Side-chain replacements in a nanobody modelled against the protease Prp

The starting design was a nanobody (VHH) of 115 residues, set against a surface of helices, strands and loops on the ribosomal processing cysteine protease Prp from Tissierellia. All structures and outcomes described here were computed rather than measured.

Target sequence, possibly a single domain: MTDIYIFKKKDLYYGFEMDGHADFSKENDILCASLSILSMNTPNSIEKICSIDSKDLNLEVRDGYLKMMIDIEKFDETKIRDIQTIIKTFEVGIISLKEVYNKYIEIYYKEV

Starting nanobody: QVQLQESGGGLVQPGGSLRLSCAASGSLSRYKGTGWYRQPPGKQREWVATIMSGGSTNYADSVKGRFAISRDNAKNTVYLQMNDLKPEDTAVYYCNAANFLPSSWGQGTQVTVSS

Predicted starting complex, target first:
């Protein structure tokens, strides 16, 4: 089971948290690889495409855990739009993945 | 998969210090998070500390202020400086390198805090 929390406020996306507490990685290599690339590509893309300093991502990564939280209000409107697009792309990906792996993925939305 | 080897464990009295080392067979820069877990006798493995590729660090509440994680990129080595050790810090300490899942684990090094 992987729990995915998407952080939002008034339709703006601030980040996400993933907690893969279940030991499904041994039996679901495709799922683990899919979640790993979807999750890790998001902060990487924000850093490289939006030119956001890695310190502003408030990124935390460890075994089966990833959290990113961006204070988007500190950036200009163009950067905010690009950040929104990238996080929404992640959301599209995890929703699509949940349709195939519904028993292993739960998605939650949290007000920040 | 990177191979990880811990060293520096041992027997120490309460209040003492130890420095653990984790040597990697390849570049640790491929992993966003590198850190330490521990498994106390008869208990589940628990997270201790993580150093991010960008240099930021995070600690479990039980070790905050007593333990310090650091990294030497030239040596592909991560360190855990453990100060003011307590009997409850007795555990097998494992090095871990991760981007999420799956992650890489070392074989562990025993730390025993006893009078």
């Amino acid at each position: 089971m992987t729990d995915i929390y998407i952080f939002k406020k008034k339709d703006l996306y601030y980040g996400f948290e993933m907690d893969g507490h279940a030991d499904f990685s041994k039996e679901n290599d495709i799922l683990c690889a899919s979640l790993s690339i979807l999750s890790m590509n998001t902060p990487n893309s924000i850093e490289k495409i939006c030119s956001i300093d890695s310190k502003d991502l408030n990124l935390e990564v460890r075994d089966g855990y990833l959290k990113m939280m961006i204070d988007i209000e500190k950036f200009d409107e163009t950067k905010i739009r690009d950040i929104q697009t990238i996080i929404k792309t992640f959301e599209v990906g995890i929703i699509s993945l949940k349709e195939v792996y519904n028993k292993y993925i739960e998605i939650y939305y949290k007000e920040v | 998969q990177v191979q990880l080897q811990e060293s520096g464990g041992g027997l120490v009295q309460p209040g003492g210090s130890l420095r653990l080392s984790c040597a990697a067979s390849g570049s640790l820069s491929r992993y966003k998070g590198t850190g330490w877990y521990r498994q106390p006798p008869g208990k589940q493995r628990e997270w201790v500390a993580t150093i991010m590729s960008g240099g930021s660090t995070n600690y479990a509440d039980s070790v905050k202020g007593r333990f310090a994680i650091s990294r030497d990129n030239a040596k592909n080595t991560v360190y855990l400086q453990m100060n003011d050790l307590k009997p409850e810090d007795t555990a097998v300490y494992y090095c871990n390198a991760a981007n999420f899942l799956p992650s890489s684990w070392g074989q562990g090094t025993q730390v025993t805090v006893s009078s």

Residues are numbered sequentially along each chain, without an antibody numbering scheme. In the binder's CDR3, Phe100 lay against target Met18, Ser36, Gly64 and Tyr65, and the backbone of Leu101 hydrogen-bonded to target Ser36. Binder Ser103, Tyr37 and Trp105 gathered around Asp63 in a target loop. From CDR2, Met52 and Asn58 rested along the target's Leu59 to Val61 stretch, while framework Trp47 met target Arg62. In CDR1, Lys32 touched target Met40 and Val61 and hydrogen-bonded to Asn44. Each new design was made from, and compared with, the best so far, called the reference.

The first replacement was G33A, in CDR1, and the predicted outcome was a decline in binding. Glycine had only grazed target Val61. Alanine made fuller contact with it, but binder Asn58 lost target Glu60 and binder Ala98 lost target Arg62. Even a methyl group may have disturbed the seating against this strand. The starting design remained the reference.

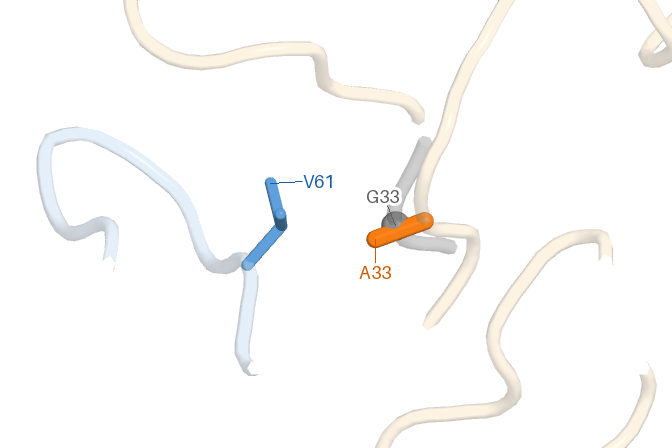
G33A beside target Val61, with the old side chain in gray, the new one in orange and the target's residues in blue. Throughout, dashed lines are the polar contacts of just the one model drawn; a bond that most other predictions lack is treated as absent in the text.

When introduced into this binder, S103R greatly impaired predicted binding. The CDR3 serine had hydrogen-bonded to target Asp63, whereas the arginine design could not be placed on the target with confidence. Arginine often pairs well with aspartate, but here its length probably outweighed any benefit of charge. Serine was kept.

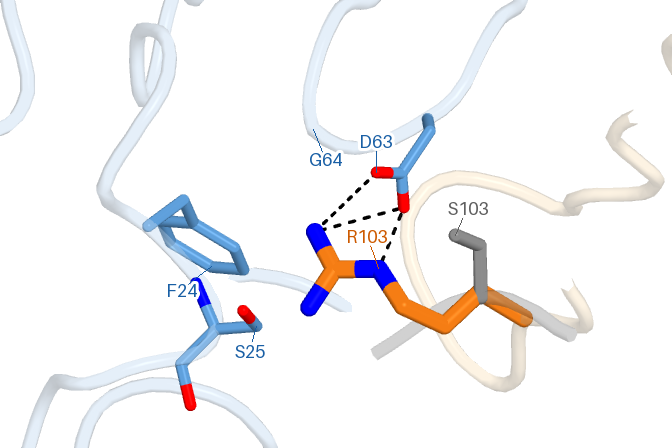
S103R with target Phe24, Ser25, Asp63 and Gly64.

With G54N, in CDR2, the binder was predicted to hold the target more tightly. Glycine had made no lasting contact, while asparagine just reached the helical target residues Ser54 and Lys55. A neutral amide plausibly suited this polar patch, although such light contact explained the gain only in part. This design became the reference.

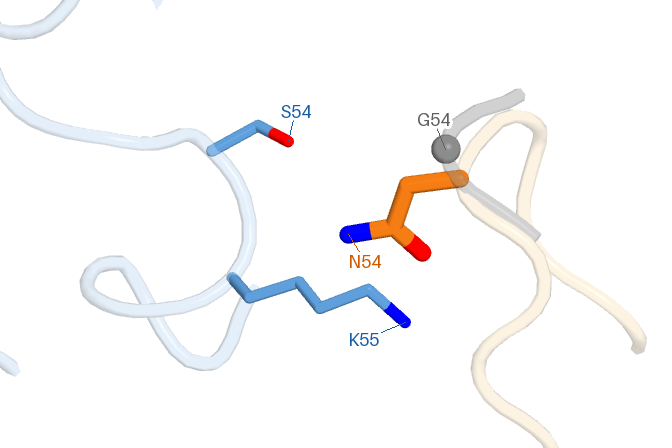
G54N next to target Ser54 and Lys55.

When G33F was introduced into the reference, modelled binding declined. The ring lay against target Met40 and Val61, and the binder shifted. Its Lys32, Thr50 and Asn54 gained hydrogen bonds, but Lys32, Met52 and Ala98 lost contact with target Val61, Glu60 and Arg62, respectively. A small and a large side chain had now both cost contacts along this strand, suggesting that the fit depended on leaving position 33 as glycine.

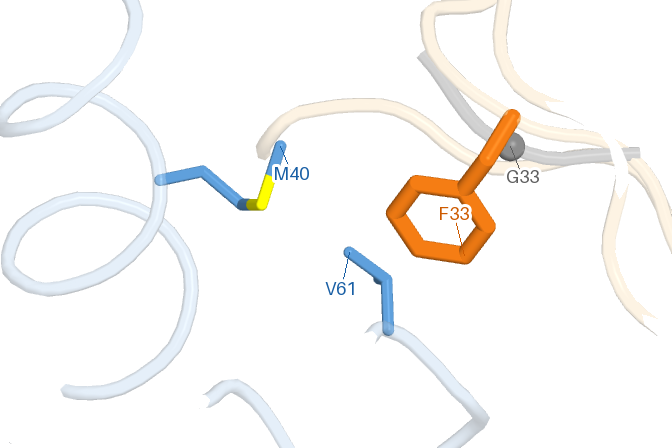
G33F near target Met40 and Val61, with the old binder laid onto the new pose.

Following S103N, the target was expected to be bound less well than by the reference. Asparagine preserved both the hydrogen bond and the close contact with target Asp63, and binder Phe100 even gained target Met40. The contacts therefore did not explain the decline, though the larger amide may have fitted less comfortably than a hydroxyl. The replacement was dropped.

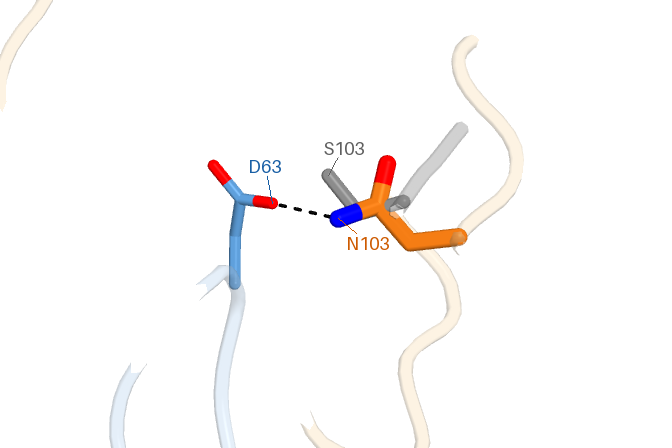
S103N beside target Asp63.

The replacements S53N, L101M and S103N were made together, and the outcome was a steep decline in predicted binding. Position 53, in CDR2, had no stable target contact in either form. Leu101 had touched target Cys32 and Gly64 and made a backbone hydrogen bond to Ser36; methionine lay against Phe24, Ser25 and Cys32 without that bond. Asn103 again bonded to target Asp63. S103N had been unfavorable alone, but the further loss could not be assigned to one replacement, and none was retained.

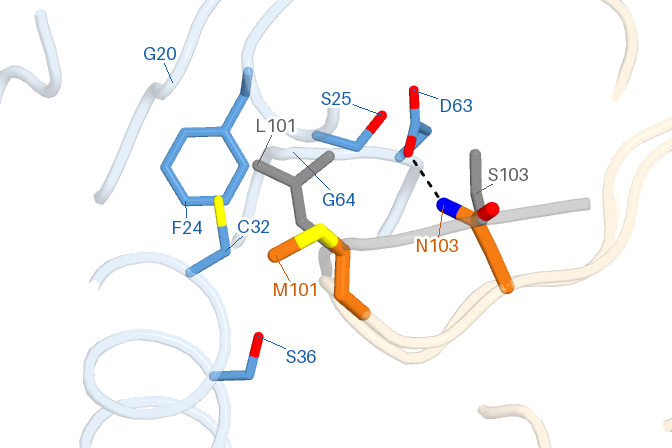
L101M and S103N among target Phe24, Ser25, Cys32, Ser36, Asp63 and Gly64.

Introduced together, G33Q, N58G and N99R severely impaired computed binding. No reliable pose emerged, so there were no new contacts to inspect. The set put a side chain at position 33, removed the one that had met target Glu60, and placed a long cation where binder Asn99 had brushed the nonpolar target residues Met40, Val61 and Leu66. Any of these could have contributed, and the reference stood.

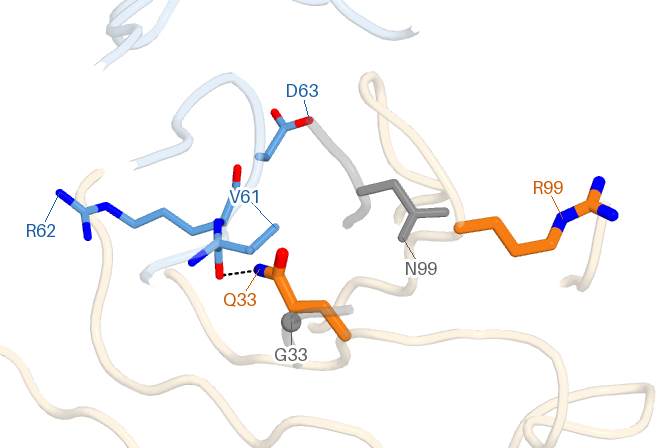
G33Q and N99R with target Val61, Arg62 and Asp63.

With N58Y, in CDR2, the binder appeared in the model to bind more tightly. Asparagine had rested against target Glu60 alone. Tyrosine kept that contact, extended to target Leu59 and hydrogen-bonded to its backbone. A broad ring tipped with a hydroxyl seemed well suited to a stretch that offered both side-chain surface and accessible backbone. Tyr58 joined Asn54 in the new reference.

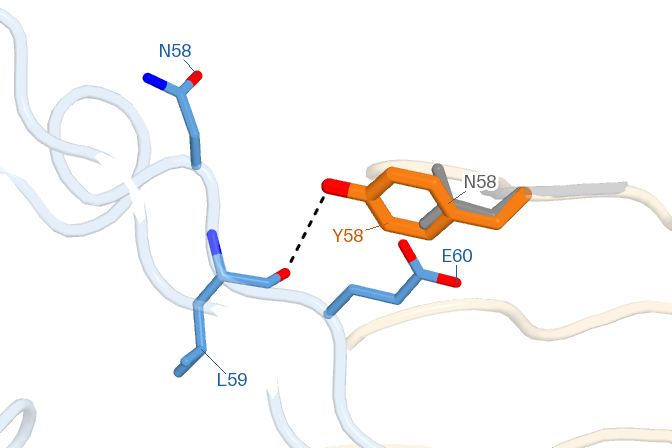
The binder's N58Y alongside target Asn58, Leu59 and Glu60.

When F100L was introduced into the reference, predicted binding declined. Leucine still touched much of the same target surface, including Met18, Ser36 and Tyr65, and added Met40 and Leu66 while losing Leu35. However, the backbone hydrogen bonds from binder position 100 to target Gly64 and from binder Leu101 to target Ser36 both disappeared. The aromatic ring probably helped hold CDR3 in position for these bonds, and it was retained.

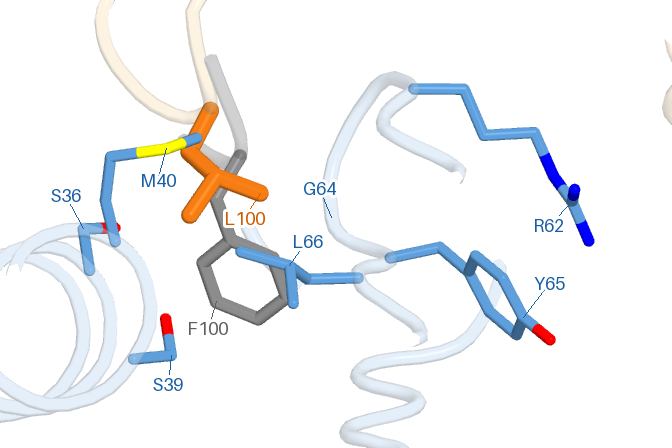
F100L among target Ser36, Met40, Gly64, Tyr65 and Leu66.

Following L101P, the target was predicted to be bound about as well as before. Leucine in this reference touched target Phe24 and Gly64; proline touched Phe24, Cys32 and Ser36 and kept the backbone hydrogen bond to Ser36. The loop apparently tolerated the rigid ring, but with no clear gain the reference was unchanged.

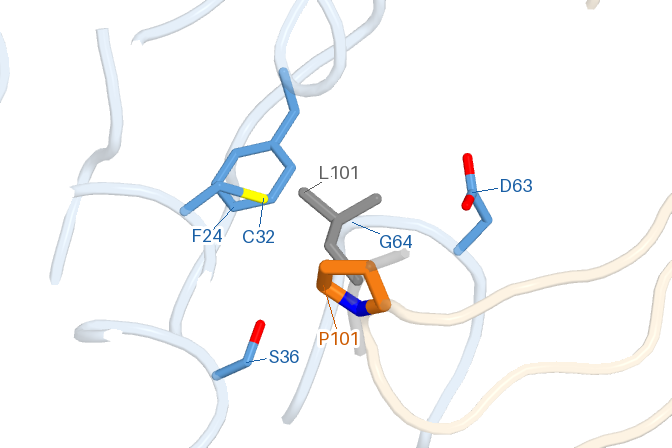
L101P near target Phe24, Cys32, Ser36 and Gly64.

The next replacement was S103L, and the computed outcome was a large decline in binding. Leucine, which has no side-chain donor for a carboxylate, lost serine's hydrogen bond to target Asp63 and found no lasting contact of its own. Nearby, binder Leu101 lost its bond to target Ser36 and its contact with Gly64. The nonpolar bulk seemed to unsettle the neighboring loop as well, and serine stayed.

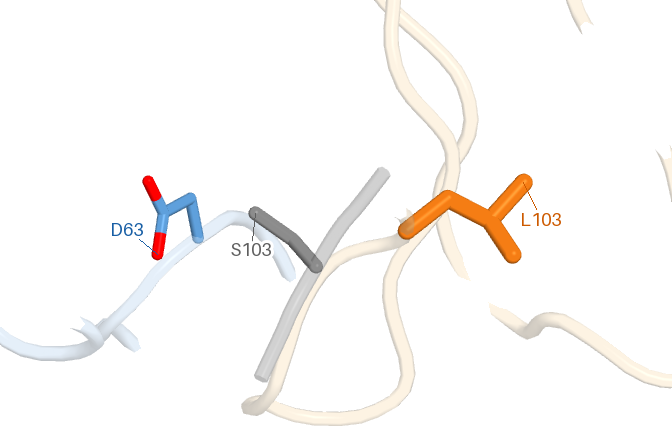
S103L beside target Asp63.

When introduced into this binder, N54D impaired predicted binding. In the reference, Asn54 lay against target Lys55 and hydrogen-bonded to it through the binder backbone. Aspartate only skimmed target Ser54 and Lys55. No salt bridge formed despite the nearby lysine, perhaps because the carboxylate was better off in water. Asparagine was kept.

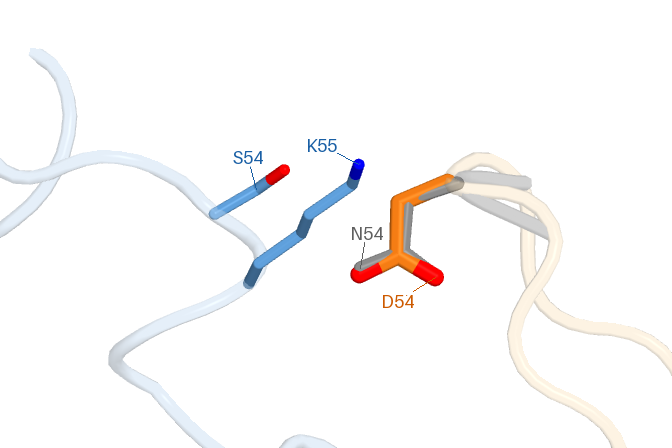
N54D next to target Ser54 and Lys55.

With S56L, L101P and S103G together, the binder was expected to bind less tightly. Leu56, in CDR2, lightly touched target Lys55 and Asn58, where serine had made no regular contact. Pro101 met target Phe24, Cys32 and Ser36, this time without the backbone hydrogen bond, and Gly103 gave up the bond to target Asp63. The missing hydroxyl was a plausible cause, but this design did not isolate it. The set was discarded.

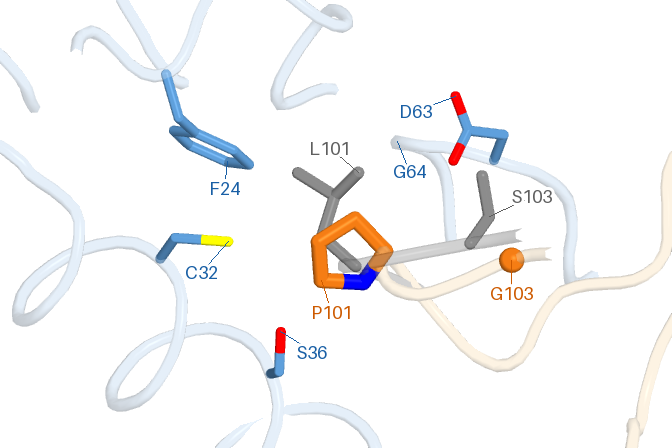
L101P and S103G with target Phe24, Cys32, Ser36, Asp63 and Gly64.

When S56L alone was introduced into the reference, modelled binding held roughly steady. Leucine grazed target Lys55 while binder Asn54 lost its backbone hydrogen bond to that residue, possibly an even exchange. The reference was unchanged. Since S56L and L101P were each about neutral, the preceding decline most likely arose from S103G or from the combination itself.

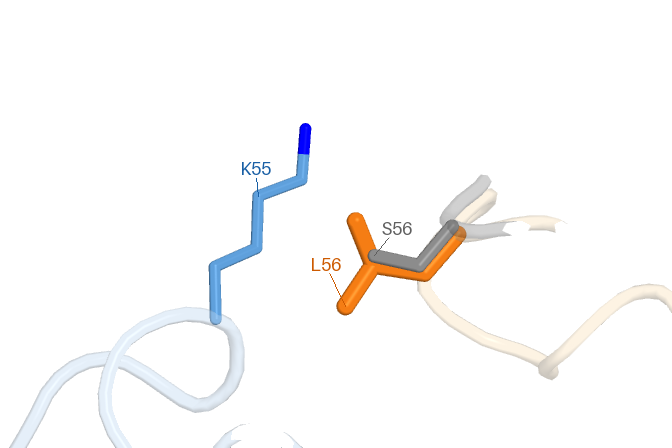
S56L beside target Lys55.

Following N99L, in CDR3, the target was predicted to be bound far less well. Asparagine had rested against target Met40, whereas leucine made only glancing contact with Met40 and Val61. A hydrophobic neighbor was thus no guarantee that a hydrophobic replacement would fit. The small change in contacts did not explain the size of the loss, and Asn99 stayed.

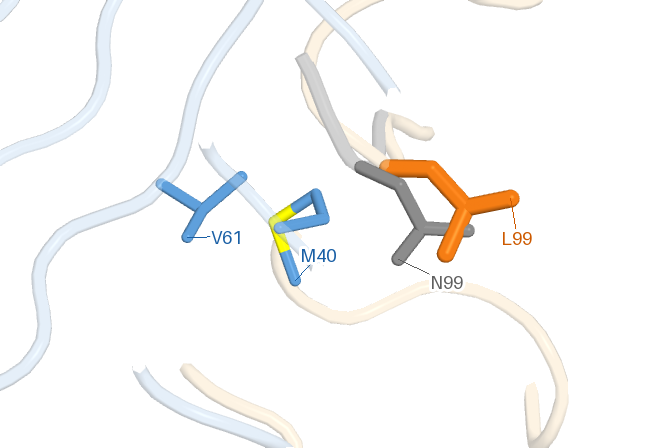
N99L near target Met40 and Val61.

The replacement N96G was made at the base of CDR3, and the predicted outcome was a decline. Only a faint contact with target Asp63 was lost, which seemed too little to account for it. Glycine may instead have loosened the support for the loop. It was not carried forward.

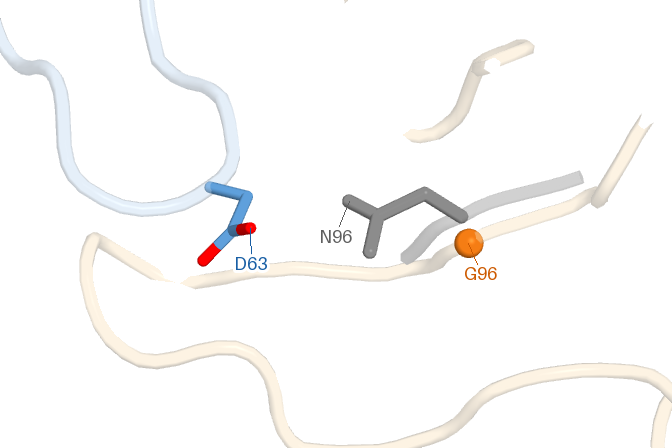
N96G with target Asp63.

Introduced together, T50Q, Y58L and S103D greatly impaired predicted binding, and the model gave no dependable placement. The set lengthened a CDR2 side chain that had brushed target Val61 and Arg62, removed the tyrosine that bonded to target Leu59, and put a negative charge at the position facing target Asp63. Repulsion was a reasonable suspicion, but the effects could not be separated. The reference was retained.

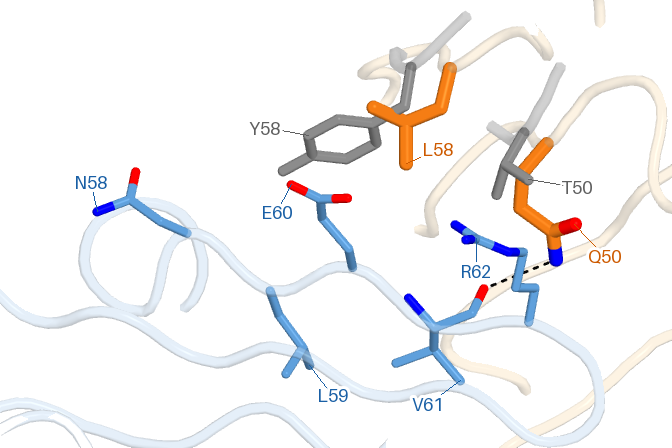
Y58L and T50Q along the target stretch from Asn58 to Arg62.

With S53N, S56L and P102R together, the binder was predicted to bind more tightly. Leu56 now settled against target Lys55, while positions 53 and 102 had no persistent target contact before or after. Binder Phe100 gained target Ser39 and Leu66, although other contacts lapsed, including the backbone bond from binder Asn54 to target Lys55 and the contact of binder Asn99 with target Met40. Because S56L alone had been neutral, the gain presumably required at least one of its partners, perhaps acting through loop shape. All three were carried forward.

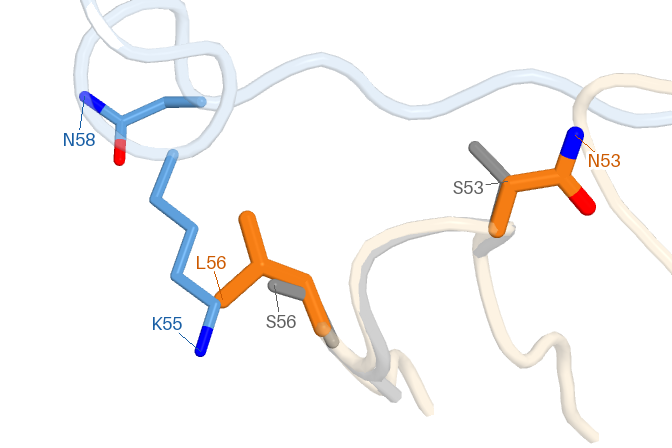
S56L and S53N near target Lys55 and Asn58.

This design was the best overall, carrying S53N, G54N, S56L, N58Y and P102R. Its interface was modelled with confidence, and its predicted binding was far better than that of the starting design.

Final nanobody: QVQLQESGGGLVQPGGSLRLSCAASGSLSRYKGTGWYRQPPGKQREWVATIMNNGLTYYADSVKGRFAISRDNAKNTVYLQMNDLKPEDTAVYYCNAANFLRSSWGQGTQVTVSS

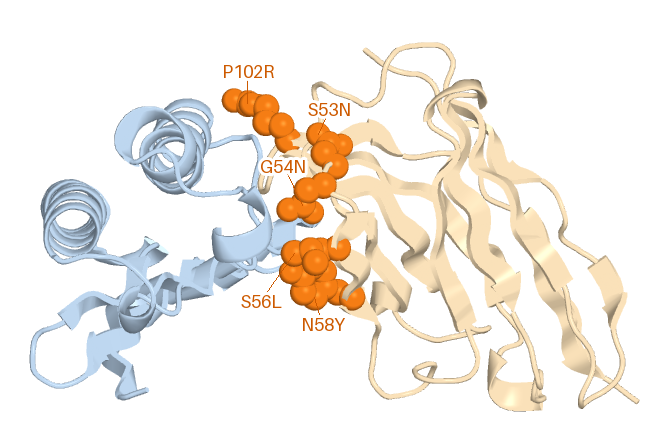
The whole final complex, with the target in pale blue, the binder in pale orange and the side chains that differ from the start as orange spheres.

Taken together, the predictions favored a binder anchored by CDR3 around target Asp63 and Gly64. They preferred aromatic Phe100 to leucine against target Met18 and Tyr65, and the small hydroxyl of Ser103 at target Asp63, flanked by binder Tyr37 and Trp105. Position 101 accepted leucine or proline. In CDR2 they favored tyrosine at 58, reaching the backbone of target Leu59, and a neutral amide at 54, which in the final model hydrogen-bonded to target Ser54. Leu56 accompanied a gain only alongside Asn53 and Arg102. Binder Lys32, Trp47, Met52 and Ala98 also carried the interface, but were never varied. The predictions argued against adding a side chain at 33, enlarging Ser103 or removing its hydroxyl, placing an acid at 54, and exchanging Asn96 for glycine or Asn99 for leucine.